# Designing a minibinder for a polymerase beta nucleotidyltransferase domain

The target is a bacterial polymerase beta nucleotidyltransferase domain-containing protein.

Target sequence: MLTTHEHKALDTLKNVISKKYKLIDFLIYGSKASGKDTEESDIDIMIELEEEGRNVRWDIYNMVAEINVSYGCVISPILFSRRELEDGPMDESPIYRRIAKEGIRI

Starting binder: DKEVAEEFLKLLKELIAVAESGDTKEVEEKHEEILKKVDKKTARLFRRIFRASKRALFRQIALQNQ

Predicted starting complex, target first:
């Protein structure tokens, strides 16, 4: 379960991403979503963007790095483009299936 | 400390930059290099961030290589 501080970090991240890219979906999954988290649990998130490409992907990872250091959080992202999820094969991946089963849109 | 946080952010961005190649061996080598630099002088939280970042990057690379 997310703390108030963790919610604030994720809200800031969403805002930073949305200023530069078209954010389609933003979910938590894993222990934070199921409520089985501890103080040591990472914040697992899935990010879906309209944009695609290597530069976009690593820009997102850099944004996450900045938030993690600034807030003292351990956000662990996975990024998909809309095309990867709609046109496959990413929608068949084990990680996407886990997110589809237990993810919470935030 | 702001200076410490800025140095860790620089190292983390270097790890991310190495991941752009899609070569997990390069990411692993860079991560090990970073751990040697930071394991005695680093708050436990920052070491957690590095390890979590490596795992996230490995997942992303594995997806992109399928």
């Amino acid at each position: 379960m997310l703390t108030t501080h963790e919610h604030k970090a994720l809200d800031t991240l969403k805002n930073v991403i949305s200023k530069k890219y078209k954010l389609i979906d933003f979910l938590i999954y894993g222990s934070k979503a199921s409520g089985k988290d501890t103080e040591e649990s990472d914040i697992d998130i899935m990010i879906e963007l309209e944009e695609e490409g290597r530069n976009v992907r690593w820009d997102i990872y850099n944004m996450v790095a900045e938030i993690n250091v600034s807030y003292g959080c351990v956000i662990s992202p996975i990024l998909f483009s809309r095309r990867e999820l709609e046109d496959g094969p990413m929608d068949e991946s084990p990680i996407y299936r886990r997110i589809a089963k237990e993810g919470i849109r935030i | 400390d702001k200076e410490v946080a800025e140095e860790f952010l620089k190292l983390l961005k270097e790890l991310i930059a190495v991941a752009e190649s899609g070569d997990t061996k390069e990411v692993e080598e860079k991560h090990e290099e970073i751990l040697k630099k930071v394991d005695k002088k680093t708050a436990r939280l920052f070491r957690r961030i590095f390890r979590a970042s490596k795992r996230a990057l490995f997942r992303q690379i594995a997806l992109q290589n399928q």

Every structure and outcome here is a computational prediction, not an assay result.

## Along the binder's third helix

Problem: Binder Arg44 forms a salt bridge with target Glu40. Should Arg44Val bind worse than the starting design?

Solution: No, predicted binding is about the same. Valine makes no lasting contact, and binder Arg48 also loses its bridge to Glu40, while binder Arg55 gains one to target Asp44. The Glu40 bridges seem dispensable. The start remains the running best.

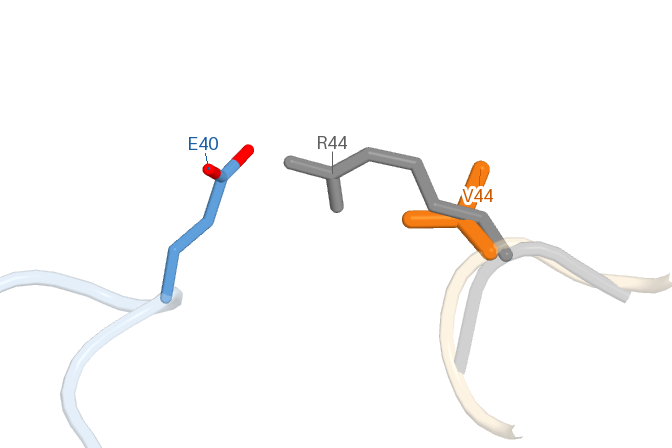
Arg44Val near target Glu40, with the old side chain gray, the new one orange and target residues blue. Here and below, any dashes link polar atoms that lie close in one sampled model; only those that persist from model to model count as bonds in the text.

Problem: Binder Gln60 rests against target Arg57, Tyr61 and Leu79, hydrogen bonding to Tyr61 and the Leu79 backbone. Is Gln60Met bad news?

Solution: Yes, predicted binding suffers badly. Methionine lies against target Trp58 and Tyr61 but cannot replace the amide's hydrogen bonds, which probably anchor this helix. Binder Arg59 loses its hydrogen bonds too.

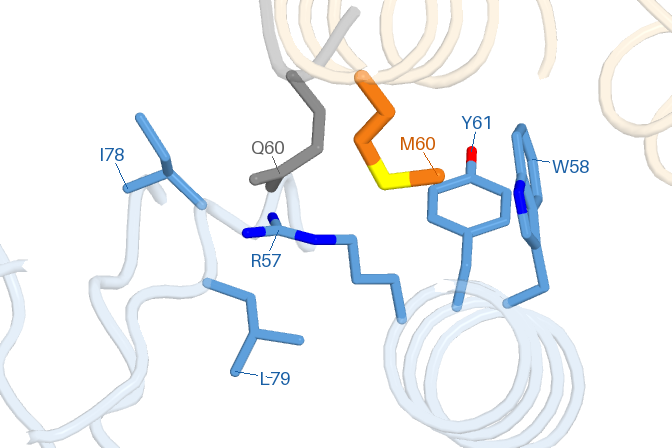
Gln60Met with target Arg57, Trp58, Tyr61 and Leu79.

Problem: Binder Gln64 touches and hydrogen bonds to target Arg57. Would Gln64Tyr mature affinity?

Solution: No, computed affinity stays flat. Tyrosine contacts target Arg57, Glu84 and Met90 and moves the hydrogen bond to Glu84, apparently an even trade. Gln64 stays.

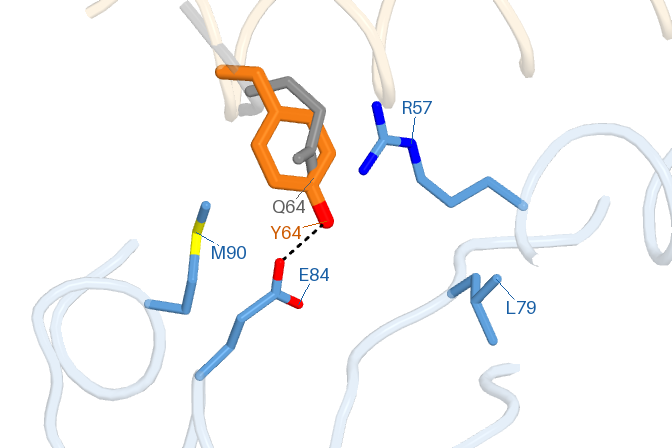
Gln64Tyr with target Arg57, Glu84 and Met90.

Problem: Back to binder Gln60, which links target Tyr61 and the Leu79 backbone. Is binding diminished by Gln60Asn?

Solution: Yes, the prediction is weaker. Asparagine touches target Arg57, Trp58 and Tyr61 but makes neither hydrogen bond. It has the same amide on a side chain one carbon shorter, so reach probably matters too.

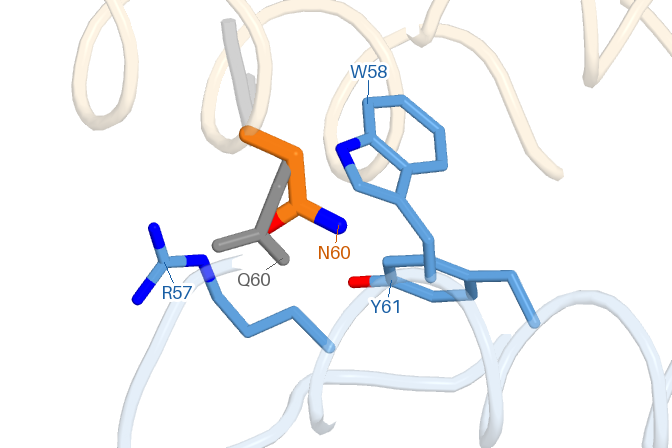
Gln60Asn with target Arg57, Trp58 and Tyr61, the old binder laid onto the new pose.

Problem: Binder Phe46 only grazes target Val69. Is Phe46Lys a help, a hindrance or neither?

Solution: A predicted hindrance. Lysine holds no contact with the target. So small a change at the interface explains little, though the ring may support the binder's own fold.

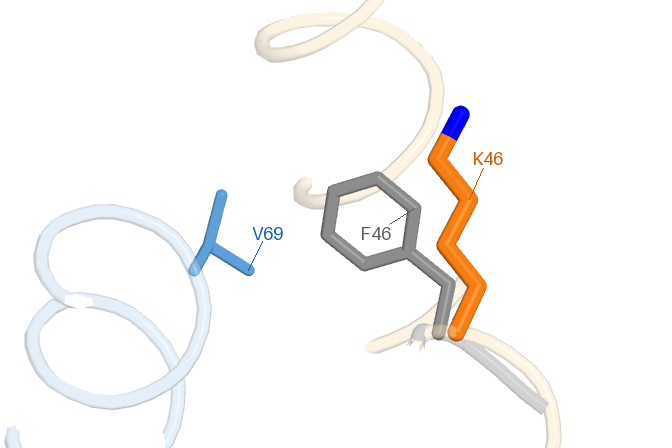
Phe46Lys near target Val69.

Problem: Binder Arg59 hydrogen bonds to target Tyr29 and Ser76. Should Arg59His bind worse than the running best?

Solution: Yes, far worse in the prediction. Histidine drops those bonds and just brushes target Met90. Contacts shift along the helix, with binder Leu45 leaving target Gly72 and binder Ile49 moving from target Asn68 to Val74. That wider disturbance may matter more than the lost bonds.

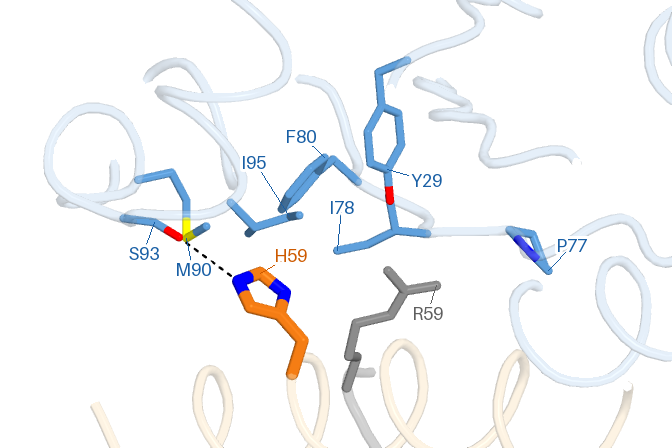
Arg59His with target Tyr29, Ile78 and Met90.

Problem: Binder Arg51 has no stable contact with the target. Is Arg51Glu bad news?

Solution: No, good news: predicted binding rises, and Glu51 joins the running best. Glutamate makes no stable contact either, so contacts cannot explain the gain. It may ease repulsion within this arginine-rich helix.

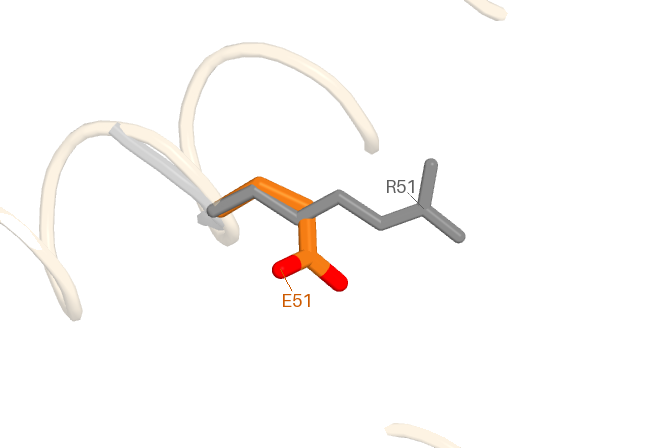
Arg51Glu, with no target residue close enough to draw.

Problem: Binder Leu63 nestles against target Ile78, Phe80 and Met90. Would Leu63Gln mature affinity?

Solution: No, computed affinity erodes sharply. Glutamine keeps only Met90, binder Gln60 lets go of target Leu79, and binder Gln64 loses its hydrogen bond to target Arg57. A polar amide likely suits this greasy patch poorly and unsettles its neighbors.

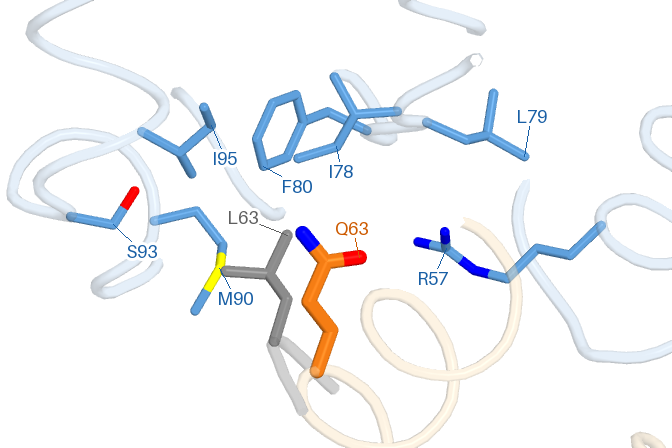
Leu63Gln with target Ile78, Phe80, Met90 and Ile95.

## Around target Trp58 and its helix

Problem: Binder Glu20, on the first helix, leans on target Trp58. Is binding diminished by Glu20Asp?

Solution: No, it is predicted to be enhanced, and Asp20 is carried forward. Aspartate stays against Trp58, hydrogen bonds to it and forms a salt bridge with target Arg54. Binder Lys13 also reaches target Asn62. The new polar contacts plausibly contribute.

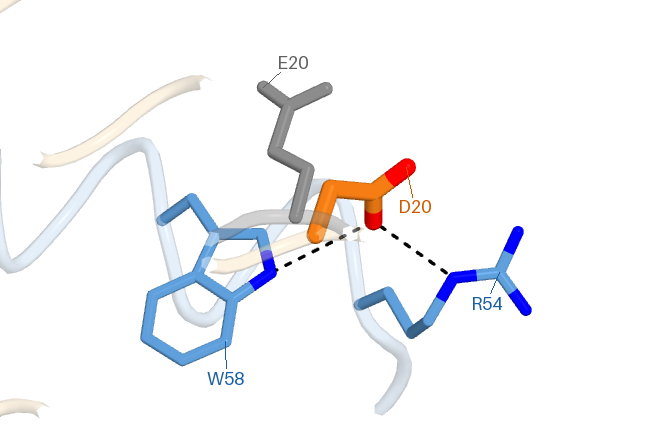
Glu20Asp with target Arg54 and Trp58.

Problem: Binder Phe58 makes no sustained contact with the target. What is the verdict on Phe58Ala?

Solution: A help, by prediction, so Ala58 enters the running best. Alanine makes no sustained contact either, but binder Ile61 now meets target Trp58. Swapping a bulky ring for a small, helix-friendly residue may let the helix settle closer.

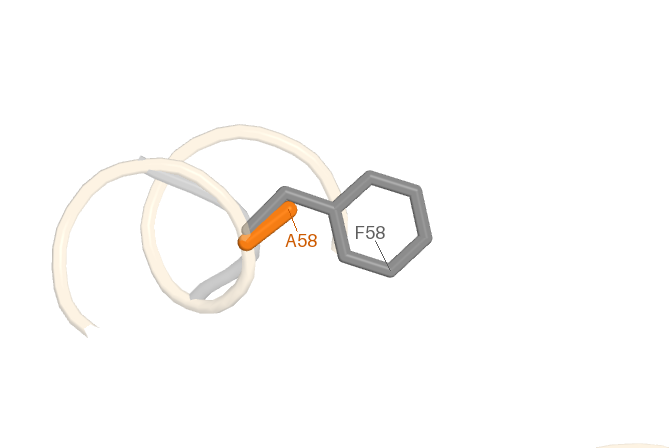
Phe58Ala, with no target residue within drawing range.

Problem: Binder Asp20 bridges to target Arg54 and hydrogen bonds to target Trp58. Should the reversal, Asp20Glu, bind worse?

Solution: No, the prediction is about level, and Asp20 stays. Glutamate now makes those same bonds and adds a bridge to target Arg57. In this background either acid seems to serve, so length alone is a poor explanation for the earlier gain.

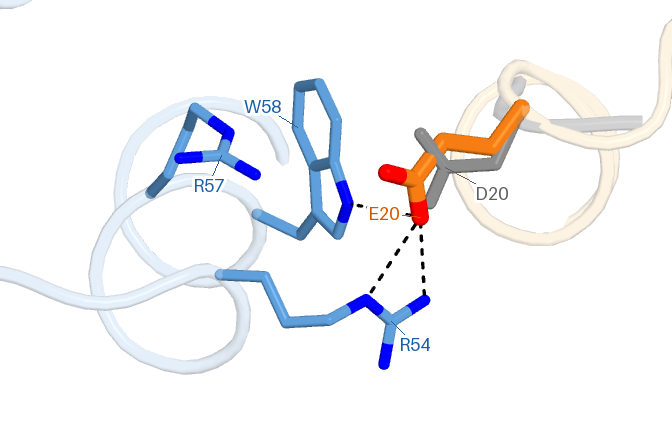
Asp20Glu with target Arg54, Arg57 and Trp58.

Problem: Binder Leu9 lies across target Ala65, Glu66 and Val69. Is Leu9Thr bad news?

Solution: No, the modelled effect is neutral. The smaller threonine retains only Glu66, which suggests that leucine's extra coverage adds little. Leu9 is retained.

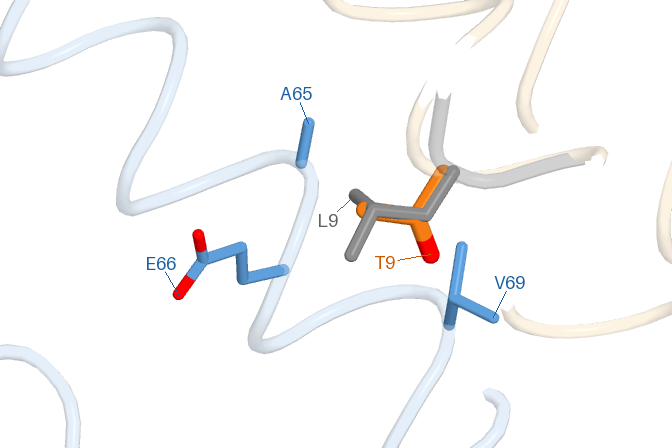
Leu9Thr with target Ala65, Glu66 and Val69.

## The target's loops and central surface

Problem: Binder Arg48 touches target Glu40 and Val74, with a salt bridge to Glu40 and a hydrogen bond to its backbone. Would Arg48His mature affinity?

Solution: No, predicted affinity holds steady. Histidine keeps the packing and backbone bond, and trades the bridge for a hydrogen bond to target Asp42. A full positive charge appears optional. Arg48 stays.

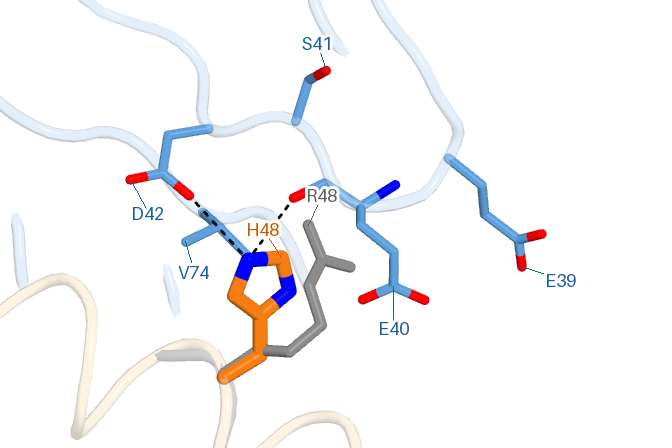
Arg48His with target Glu40, Asp42 and Val74.

Problem: Binder Ile49 sits against target Asn68. Is binding diminished by Ile49Gln?

Solution: No, computed binding is about the same. Glutamine keeps that contact and hydrogen bonds to the backbones of target Asn68 and Cys73. The new bonds may only repay the cost of taking an amide out of water. Ile49 stays.

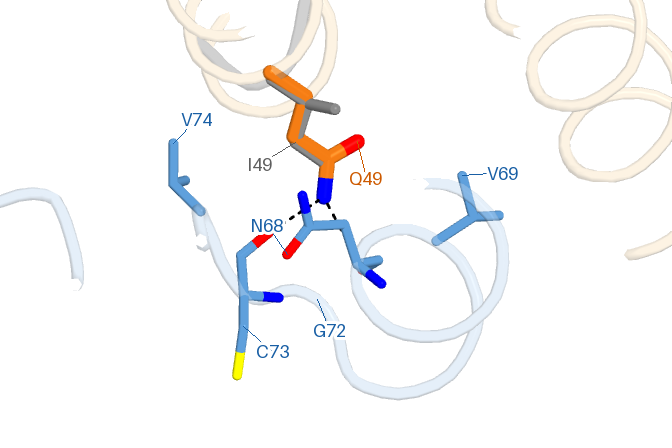
Ile49Gln with target Asn68 and Cys73.

Problem: Binder Gln60 now contacts target Arg57, Trp58, Tyr61 and Leu79, still hydrogen bonding to Tyr61 and the Leu79 backbone. Does Gln60Arg help, hinder or do neither?

Solution: It is predicted to hinder. Arginine keeps the backbone bond and bridges to target Glu84, but loses Tyr61 and brings positive charge close to target Arg57. Binder Leu57 and Ile61 also slip off target Trp58. Repulsion may contribute, and all the replacements tried here lose the Tyr61 hydrogen bond.

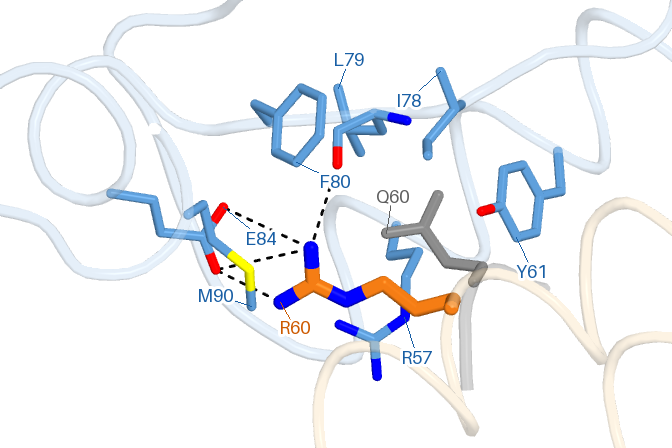
Gln60Arg with target Arg57, Tyr61, Leu79 and Glu84.

Problem: Binder Ile61 rests on target Trp58. Should Ile61Val bind worse than the running best?

Solution: No, the two are expected to bind about equally. Valine still reaches the ring, so isoleucine's extra carbon looks unnecessary. The running best is unchanged.

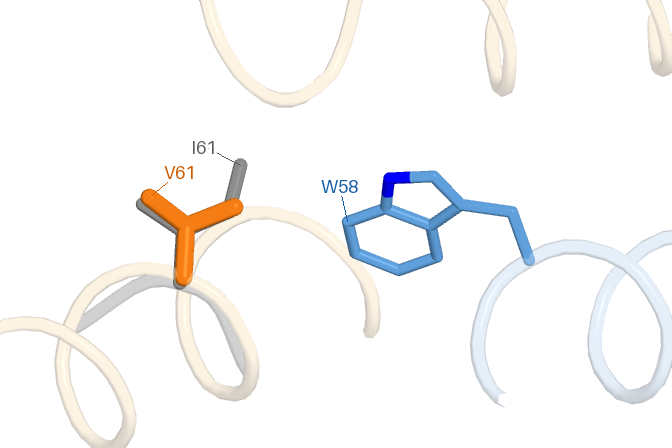
Ile61Val with target Trp58.

Problem: Binder Arg48 holds target Glu40 by side chain and backbone, and touches target Val74. Is Arg48Lys bad news?

Solution: No, the prediction is neutral, and Arg48 stays. Lysine keeps only the salt bridge, the very contact histidine gives up. This acidic loop seems to accept different polar solutions.

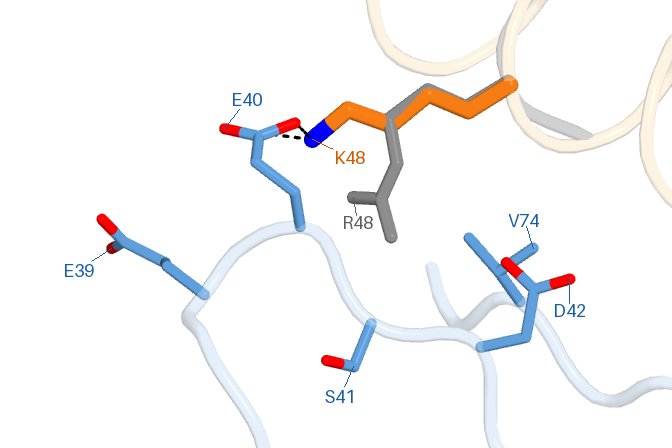
Arg48Lys with target Glu40, Asp42 and Val74.

Problem: In the running best, binder Arg59 lies against target Ile78, without its original hydrogen bonds. Would Arg59Val mature affinity?

Solution: No, modelled affinity is flat, and Arg59 stays. Valine only skims Ile78, so arginine is apparently not essential here. Histidine's large penalty may reflect its ring or the earlier background.

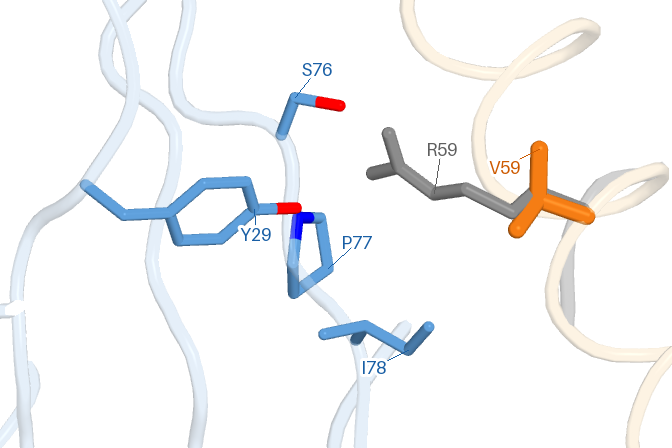
Arg59Val with target Tyr29, Ser76 and Ile78.

## What this target wants

The overall best design carries Glu20Asp, Arg51Glu and Phe58Ala. It is predicted to bind far better than the start, with a confidently modelled interface.

Final binder: DKEVAEEFLKLLKELIAVADSGDTKEVEEKHEEILKKVDKKTARLFRRIFEASKRALARQIALQNQ

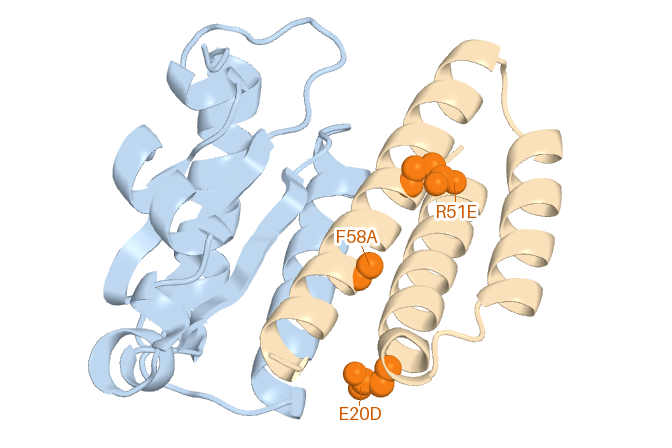
The final complex, with the target pale blue, the binder pale orange and the substituted side chains as orange spheres.

The predictions favor glutamine at binder position 60, where its amide reaches target Tyr61 and the Leu79 backbone. They also favor a hydrophobic residue such as leucine at 63, against target Ile78, Phe80, Met90 and Ile95. At binder position 20, either acid can engage target Arg54 and Trp58. Binder Ile16, Ala19, Leu57 and Ile61 add nonpolar cover for Trp58, though only Ile61 is varied here.

Away from direct contact, the predictions prefer glutamate at binder position 51 and alanine at 58. Binder positions 9, 44, 48, 49, 61 and 64 tolerate the substitutions tried, and extra hydrogen bonds or salt bridges do not reliably improve predicted binding.

On the binder, the predictions argue against methionine, asparagine or arginine at 60, polar glutamine at 63, histidine at 59 and lysine in place of Phe46.